The binder covers a patch of the YodL-like protein from Falsibacillus pallidus that is made mostly of loops, with a short stretch of strand alongside. The patch offers charged side chains, hydrophobic groups and exposed backbone. The binder is a nanobody (VHH) of 118 residues, and both chains are numbered sequentially, without an antibody numbering scheme. None of these nanobodies has been made or assayed, and all structures and outcomes are computed.

Target sequence: MALMEKLKIRRALEKEMDLTLFQTPEYGQEKGYSQVYRTIISSRSHEEALNYLFKKFSVPDLMPKEFEGRFMGTGDIVLIDEYRGGQHYFQLKSGGWKKINRVHLR

Starting nanobody: QVQLVESGGGLVQAGGSLRLSCAASGSSISSLSMGWYRQAPGKQRDFLAVIRLGGSTSYADSVKGRFTISRDNAKNTAYLQMNSLKVEDTAVYYCAARTFGPLPRKYWGQGTQVTVSS

In silico complex, binder last:
Amino acid sequence: MALMEKLKIRRALEKEMDLTLFQTPEYGQEKGYSQVYRTIISSRSHEEALNYLFKKFSVPDLMPKEFEGRFMGTGDIVLIDEYRGGQHYFQLKSGGWKKINRVHLR
Amino acid sequence: QVQLVESGGGLVQAGGSLRLSCAASGSSISSLSMGWYRQAPGKQRDFLAVIRLGGSTSYADSVKGRFTISRDNAKNTAYLQMNSLKVEDTAVYYCAARTFGPLPRKYWGQGTQVTVSS
């Protein structure tokens, strides 16, 4: 399969995803989440979208300059909104991302 | 309610240094993100520096390497150390703080004038 054909197939599998990152003021808190970042990306999977955010907020040079939250860490929550594909919540754990039921932001 | 009071502005010669202070009250700065901005006459307010939750910092390209943001949680005060000042750094400097939780808000100080003479 030619490289150009593989790139076309990869683009055809991408979906628009509205990503929202939530953080507590301090690591280890179980409530007090605030939205600290929101963006829309094209991604083939939840895993790819979560890796995109993890890299952006774990590498100092990739972090938006005006970003006011903290480095991504255990306990942080990401909402992936796929519009017709629904809303999916993920929480970062020591072993990776865990899909969770919805989170009530207080 | 968070209140922010800037101090330390004034007149300084080009090449000089100045340290701005931002005293916060109403909340501990250990749970806030703190930032510095400036506005020259007739221009938009520009981002300069942020010290985030967890202590990481970032700077606008125009001041990186010359300005340093810091904080002292015991004094509930944030600082902006400004070195190698240029005439184009002349502006009103504002401190800002952001709260977190379900109803986050951003608070601004009243500003302090910095004038850099050649």

In the starting model, the binder's Ser33 (CDR1) and Arg98, Phe100 and Lys106 (CDR3) surround the target's Glu68. The binder's Arg52 (CDR2) lies along the target loop from Met63 to Gly69, while its framework residues Phe47 and Asp61 meet the target's Lys65. Each mutant is made from the running best, initially this design, and compared with it. Substituted residues always belong to the binder.

The first mutant combines Ser33 to Arg with Lys106 to Arg and ranks far lower. Both original residues engage the target's Glu68, the serine through a hydrogen bond and the lysine through a salt bridge. The mutant cannot be placed on the target with confidence. Arginine suits an acidic partner in charge, so crowding is a possible cause, but neither substitution can be singled out.

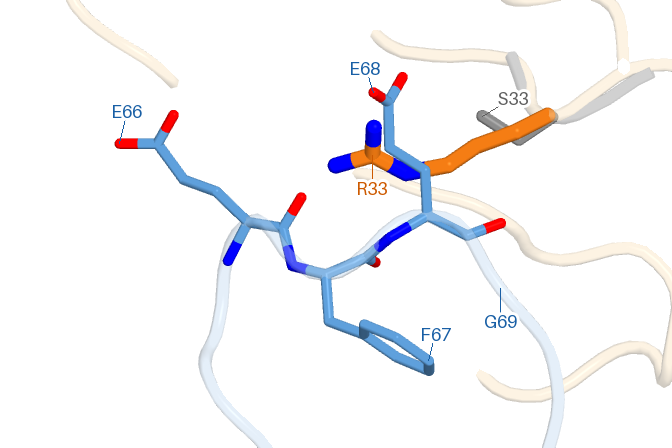
Ser33 to Arg, laid onto the earlier pose near the target's Phe67 and Glu68, with the old side chain in gray, the new one in orange and target residues in blue. These views use one predicted model apiece and draw its polar contacts as dashes; some don't hold up in repeat predictions, and the text doesn't count them.

With Phe100 to Tyr and Lys106 to Arg, predicted binding is much weaker. Phe100 rests against the target's Ser34, Val36 and Glu68, and no reliable binding mode emerges after the change. Tyrosine adds a hydroxyl that may be hard to accommodate, although the altered salt-bridge partner at 106 could also be responsible.

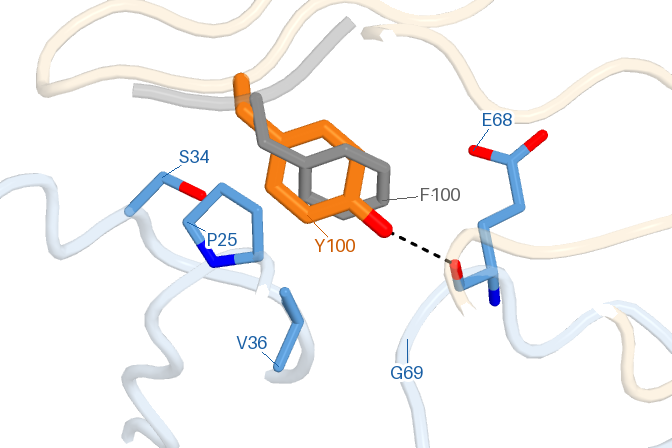
Phe100 to Tyr beside the target's Ser34, Val36 and Glu68.

Arg52 to Met with Tyr59 to Ile, both in CDR2, comes out far behind in the prediction. Arg52 lies against the target's Met63, Phe67, Glu68 and Gly69 and hydrogen-bonds to the backbone of Pro64, Lys65 and Phe67, whereas Tyr59 only grazes the target's Lys65. The mutant's position is uncertain. Methionine cannot donate those hydrogen bonds, a plausible but unisolated cause.

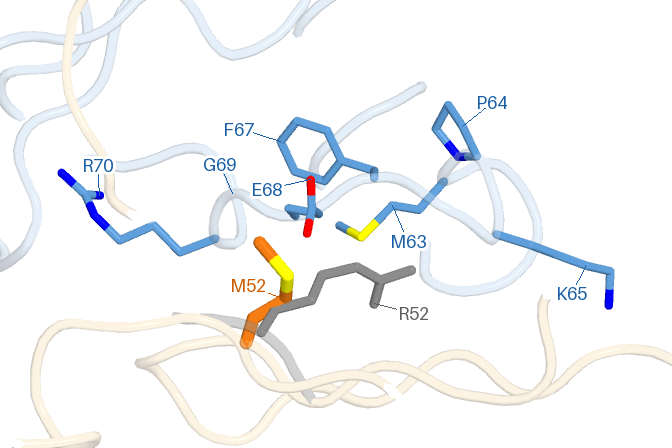
Arg52 to Met, overlaid on the earlier pose along the target's Met63 to Arg70.

Phe100 to Leu, on its own, ranks far lower. The model no longer settles on a dependable complex. Leucine is still hydrophobic, which suggests that the surface around the target's Val36 and Glu68 calls for the size or flat shape of the phenyl ring.

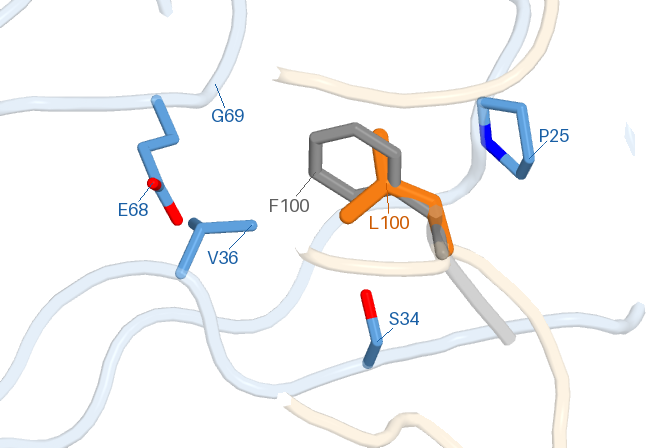
Phe100 to Leu near the target's Ser34, Val36 and Glu68.

The mutant carrying Arg52 to Tyr and Tyr59 to Glu is predicted to bind much more weakly. Its orientation on the target is unresolved. A rigid ring with one hydroxyl is unlikely to reproduce arginine's hydrogen bonds to the loop backbone, and the new charge at 59 may contribute as well.

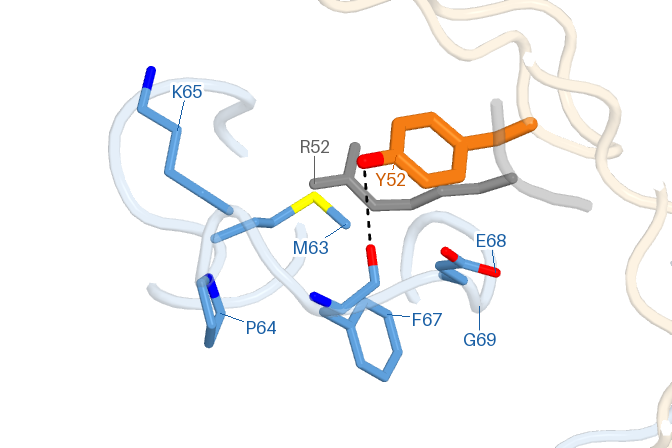
Arg52 to Tyr beside the target's Pro64, Lys65 and Phe67.

Gly54 to Lys in CDR2 also falls far behind in the prediction. The glycine makes only a glancing contact with the target's Arg70, yet the mutant has no trustworthy docked structure. That contact does not explain so large an effect. Charge repulsion or a need for glycine's backbone freedom is possible.

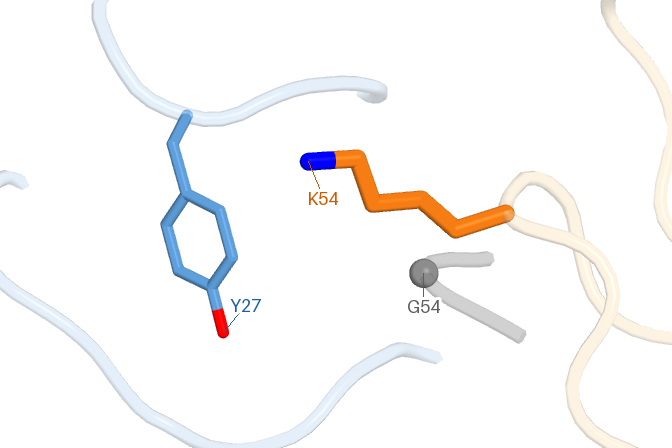
Gly54 to Lys, shown with the target's Tyr27.

Ser56 to Val, in the same loop, ranks higher. Serine scarcely reaches the target's Phe71, whereas valine packs against it, and pairing a nonpolar side chain with this ring probably accounts for the gain. Elsewhere, the binder's Pro102 comes to rest on the target's Gly32, and Arg52 gives up its hydrogen bond to the target's Lys65 and its packing on Gly69. This mutant becomes the running best.

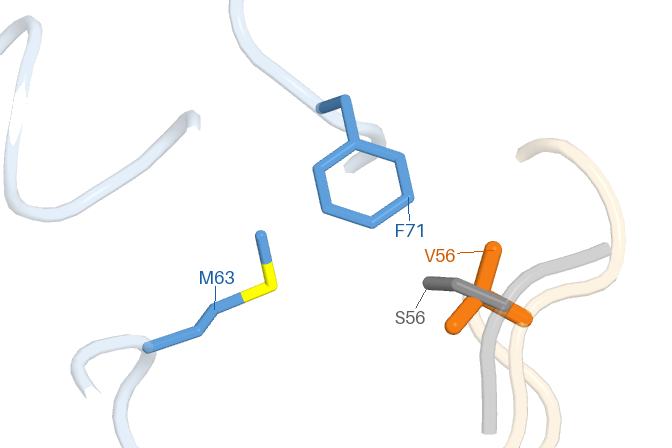
Ser56 to Val near the target's Met63 and Phe71.

On this background, Phe100 to Trp makes predicted binding much weaker. The phenylalanine here sits against the target's Val36 and Glu68, and tryptophan leaves the complex poorly defined. Taken with the leucine result, this suggests a closely fitted site that tolerates neither a smaller nor a larger hydrophobe.

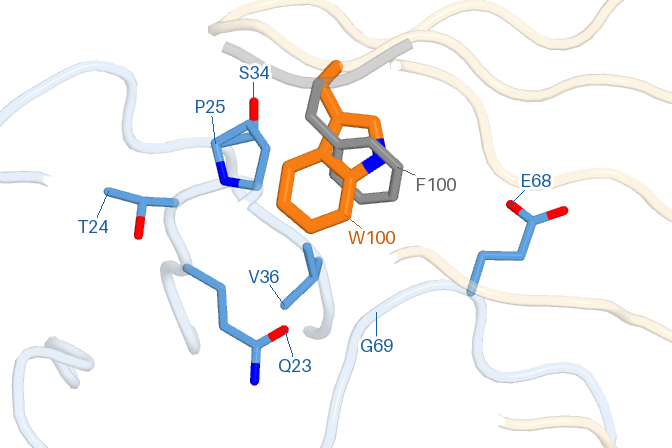
Phe100 to Trp among the target's Pro25, Val36 and Glu68.

Leu53 to Glu (CDR2) together with Pro102 to His (CDR3) ranks far lower. In the running best, Leu53 packs against the target's Pro25, Gly69 and Arg70 and shares a main-chain hydrogen bond with Glu68, while Pro102 covers the target's Gly32. No credible arrangement is found for the mutant. A carboxylate may be a poor substitute for leucine's nonpolar packing, even near an arginine, but the histidine's effect cannot be separated.

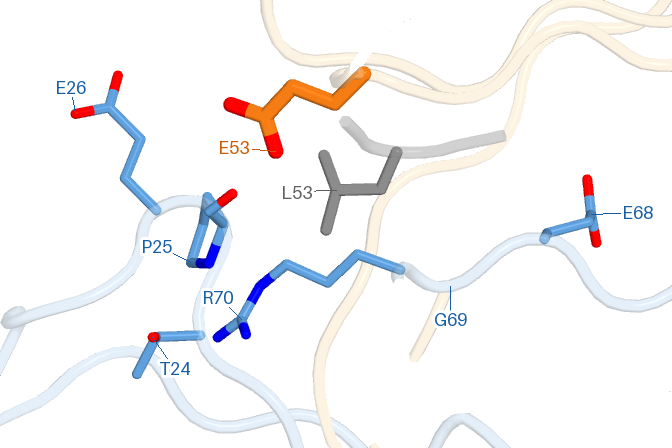
Leu53 to Glu, superimposed on the earlier pose near the target's Pro25, Gly69 and Arg70.

Pro102 to Ile with Pro104 to Asp, both in CDR3, comes out ahead in the prediction. Asp104 keeps the proline's packing against the target's Ser34 and adds a hydrogen bond to it. Ile102 only brushes the target's Gly32, and the binder's Ser33 loses its hydrogen bond to the target's Glu68. The new polar contact is a reasonable explanation, although removing the prolines may also let the loop adjust. Both substitutions are carried forward, with Val56, in the new running best.

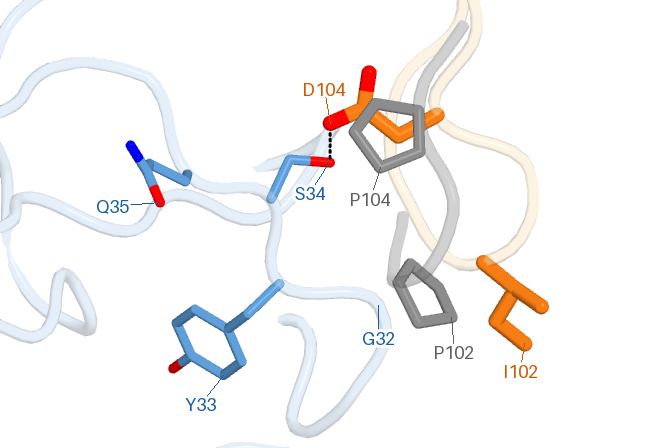
Pro102 to Ile and Pro104 to Asp beside the target's Gly32 to Gln35.

Val50 to Trp with Arg52 to Tyr, both in CDR2, is predicted to bind far more weakly. Val50 lies at the edge of contact with the target's Lys65 and Phe67, and Arg52 still hydrogen-bonds to the backbone of the target's Pro64 and Phe67. The mutant lacks a convincing placement. Added bulk, lost hydrogen bonds or both could be the cause.

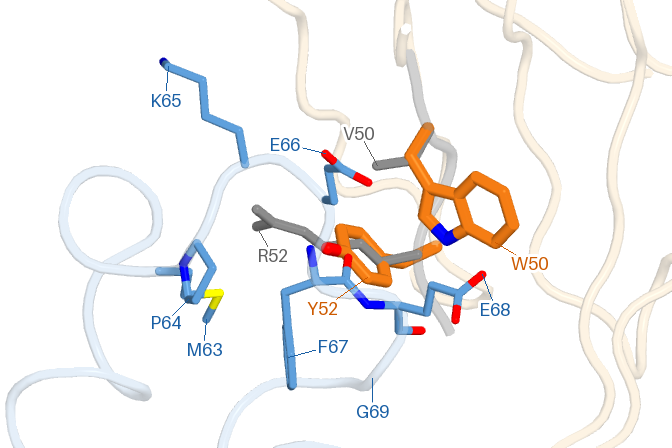
Val50 to Trp and Arg52 to Tyr, laid onto the earlier pose along the target's Met63 to Gly69.

For Leu53 to Ile with Gly101 to Met, the ranking is again much lower. Leu53 rests by the target's Pro25, and the backbone of Gly101, in CDR3, hydrogen-bonds to the target's Ser34. The resulting model is too uncertain to read. Branching near the backbone at 53, or a side chain where glycine had none, could disturb either contact.

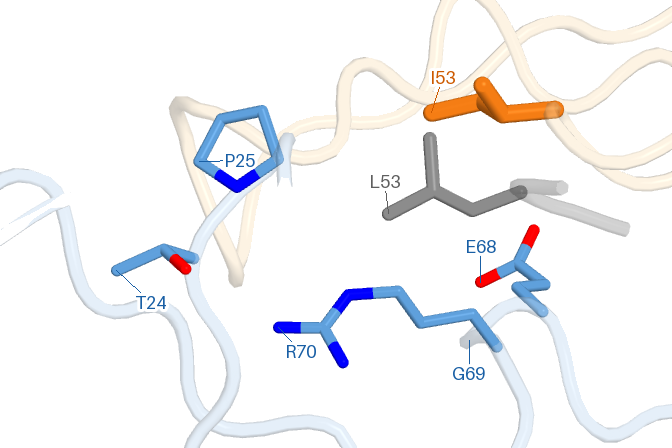
Leu53 to Ile, overlaid on the earlier pose near the target's Pro25, Gly69 and Arg70.

Val56 to Ile leaves predicted binding essentially unchanged. Isoleucine packs against the target's Phe71 as valine does, so the extra carbon appears to add little. The running best keeps valine.

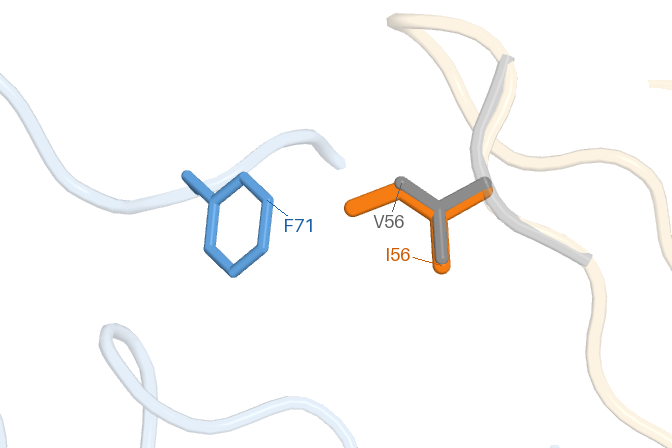
Val56 to Ile against the target's Phe71.

Phe100 to Trp, now in the presence of Ile102 and Asp104, ranks far lower once more. The phenylalanine's packing on the target's Val36 and Glu68 again gives way to an ill-defined complex. The neighboring CDR3 substitutions do not seem to make room for the larger ring.

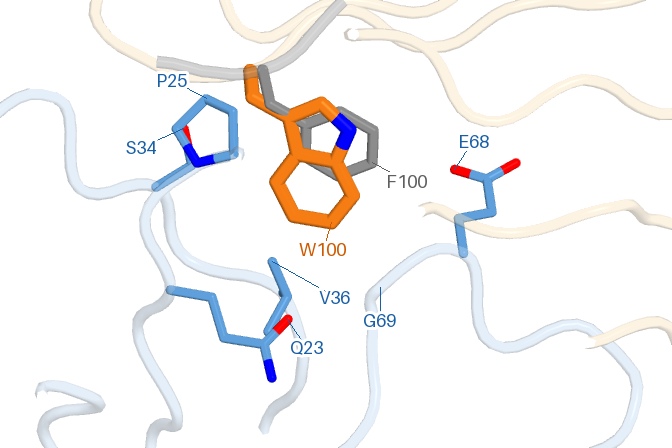
Phe100 to Trp with the target's Pro25, Ser34, Val36 and Glu68.

Leu53 to Ser comes out behind in the prediction. Serine only skims the target's Pro25 and Arg70, and both the packing on Gly69 and the main-chain hydrogen bond with Glu68 disappear. The hydrogen bond from the binder's Ser58 to the backbone of the target's Lys65 is also lost, while Arg52 regains one there. Serine is probably too small to fill leucine's place.

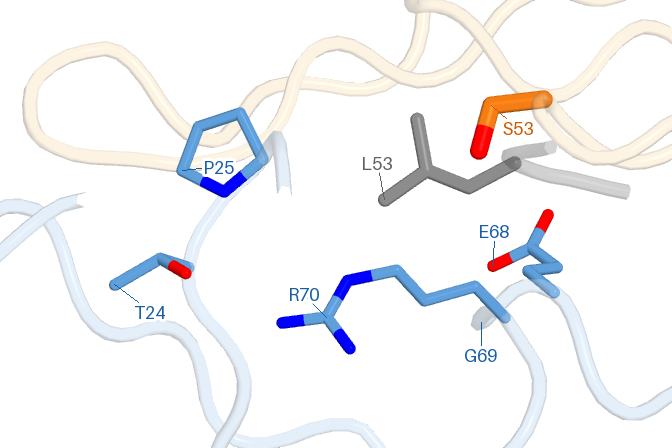
Leu53 to Ser near the target's Pro25, Gly69 and Arg70.

With Leu53 to Tyr, predicted binding is far weaker. Tyrosine still packs against the target's Pro25 and Arg70 but, like serine, lacks the Gly69 contact and the main-chain hydrogen bond with Glu68. Leucine's shape may be what lets the two backbones meet, although these contacts do not explain why tyrosine fares worse than serine.

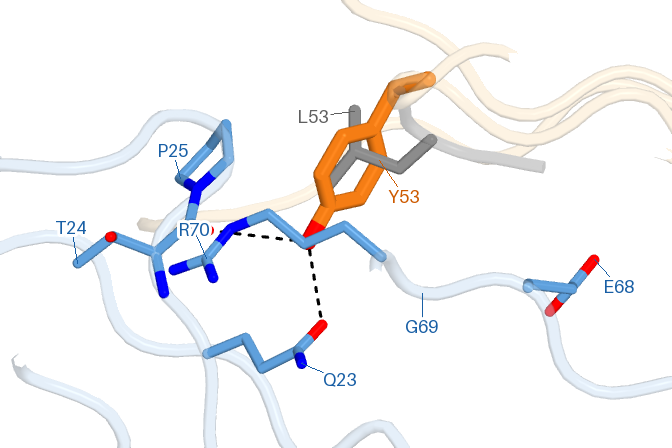
Leu53 to Tyr beside the target's Pro25, Gly69 and Arg70.

Arg52 to Leu combined with Ile102 to Leu ranks far lower. No well-supported complex is obtained. Leucine cannot supply Arg52's hydrogen bonds to the target's Pro64 and Phe67, whereas Ile102 hardly meets the target's Gly32. The arginine is thus the likelier loss, though it is never replaced alone.

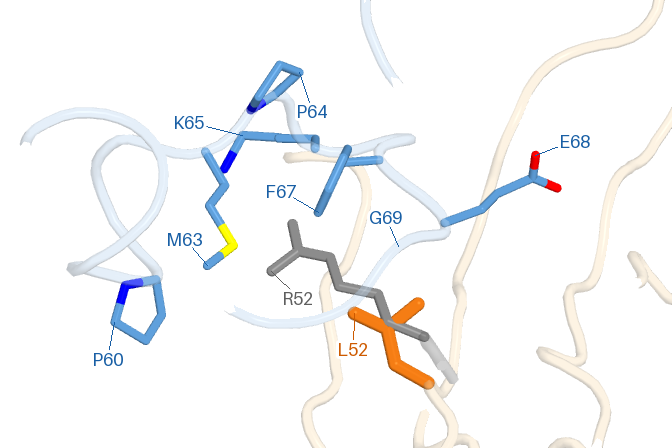
Arg52 to Leu, superimposed on the earlier pose beside the target's Met63, Pro64 and Phe67.

The best design overall carries Ser56 to Val, Pro102 to Ile and Pro104 to Asp. It ranks far higher than the starting nanobody, and its interface is predicted with confidence.

Final nanobody: QVQLVESGGGLVQAGGSLRLSCAASGSSISSLSMGWYRQAPGKQRDFLAVIRLGGVTSYADSVKGRFTISRDNAKNTAYLQMNSLKVEDTAVYYCAARTFGILDRKYWGQGTQVTVSS

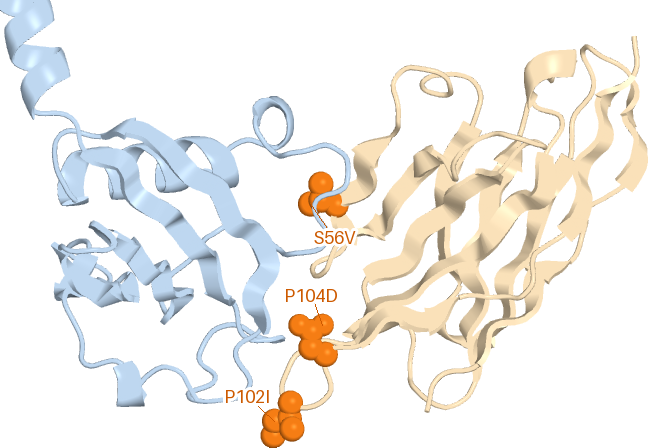
The whole final complex, with the target in pale blue, the binder in pale orange and the side chains that differ from the start as orange spheres.

For this target, the predictions favor a binder that surrounds the target's Glu68, with salt bridges from Arg98 and Lys106 and packing from Ser33 and Phe100. Along the adjoining target loop, the models keep Arg52 as a donor to the backbone and Phe47, Ser58 and Asp61 against the target's Lys65. Among hydrophobic side chains, they favor phenylalanine at 100 against the target's Val36, leucine at 53 against its Pro25, Gly69 and Arg70, and valine or isoleucine at 56 against its Phe71. The target's Ser34 is met by the backbone of Gly101 and by Asp104, which is favored as a pair with Ile102.

The predictions disfavor leucine or tryptophan at binder position 100, serine or tyrosine at 53, and lysine in place of Gly54. Replacing Arg52, Ser33, Gly101 or Lys106 also looks risky, although that evidence comes only from paired substitutions. The predicted gains arise at the margins of the interface, where a light contact can be improved while the residues around the target's Glu68 are retained.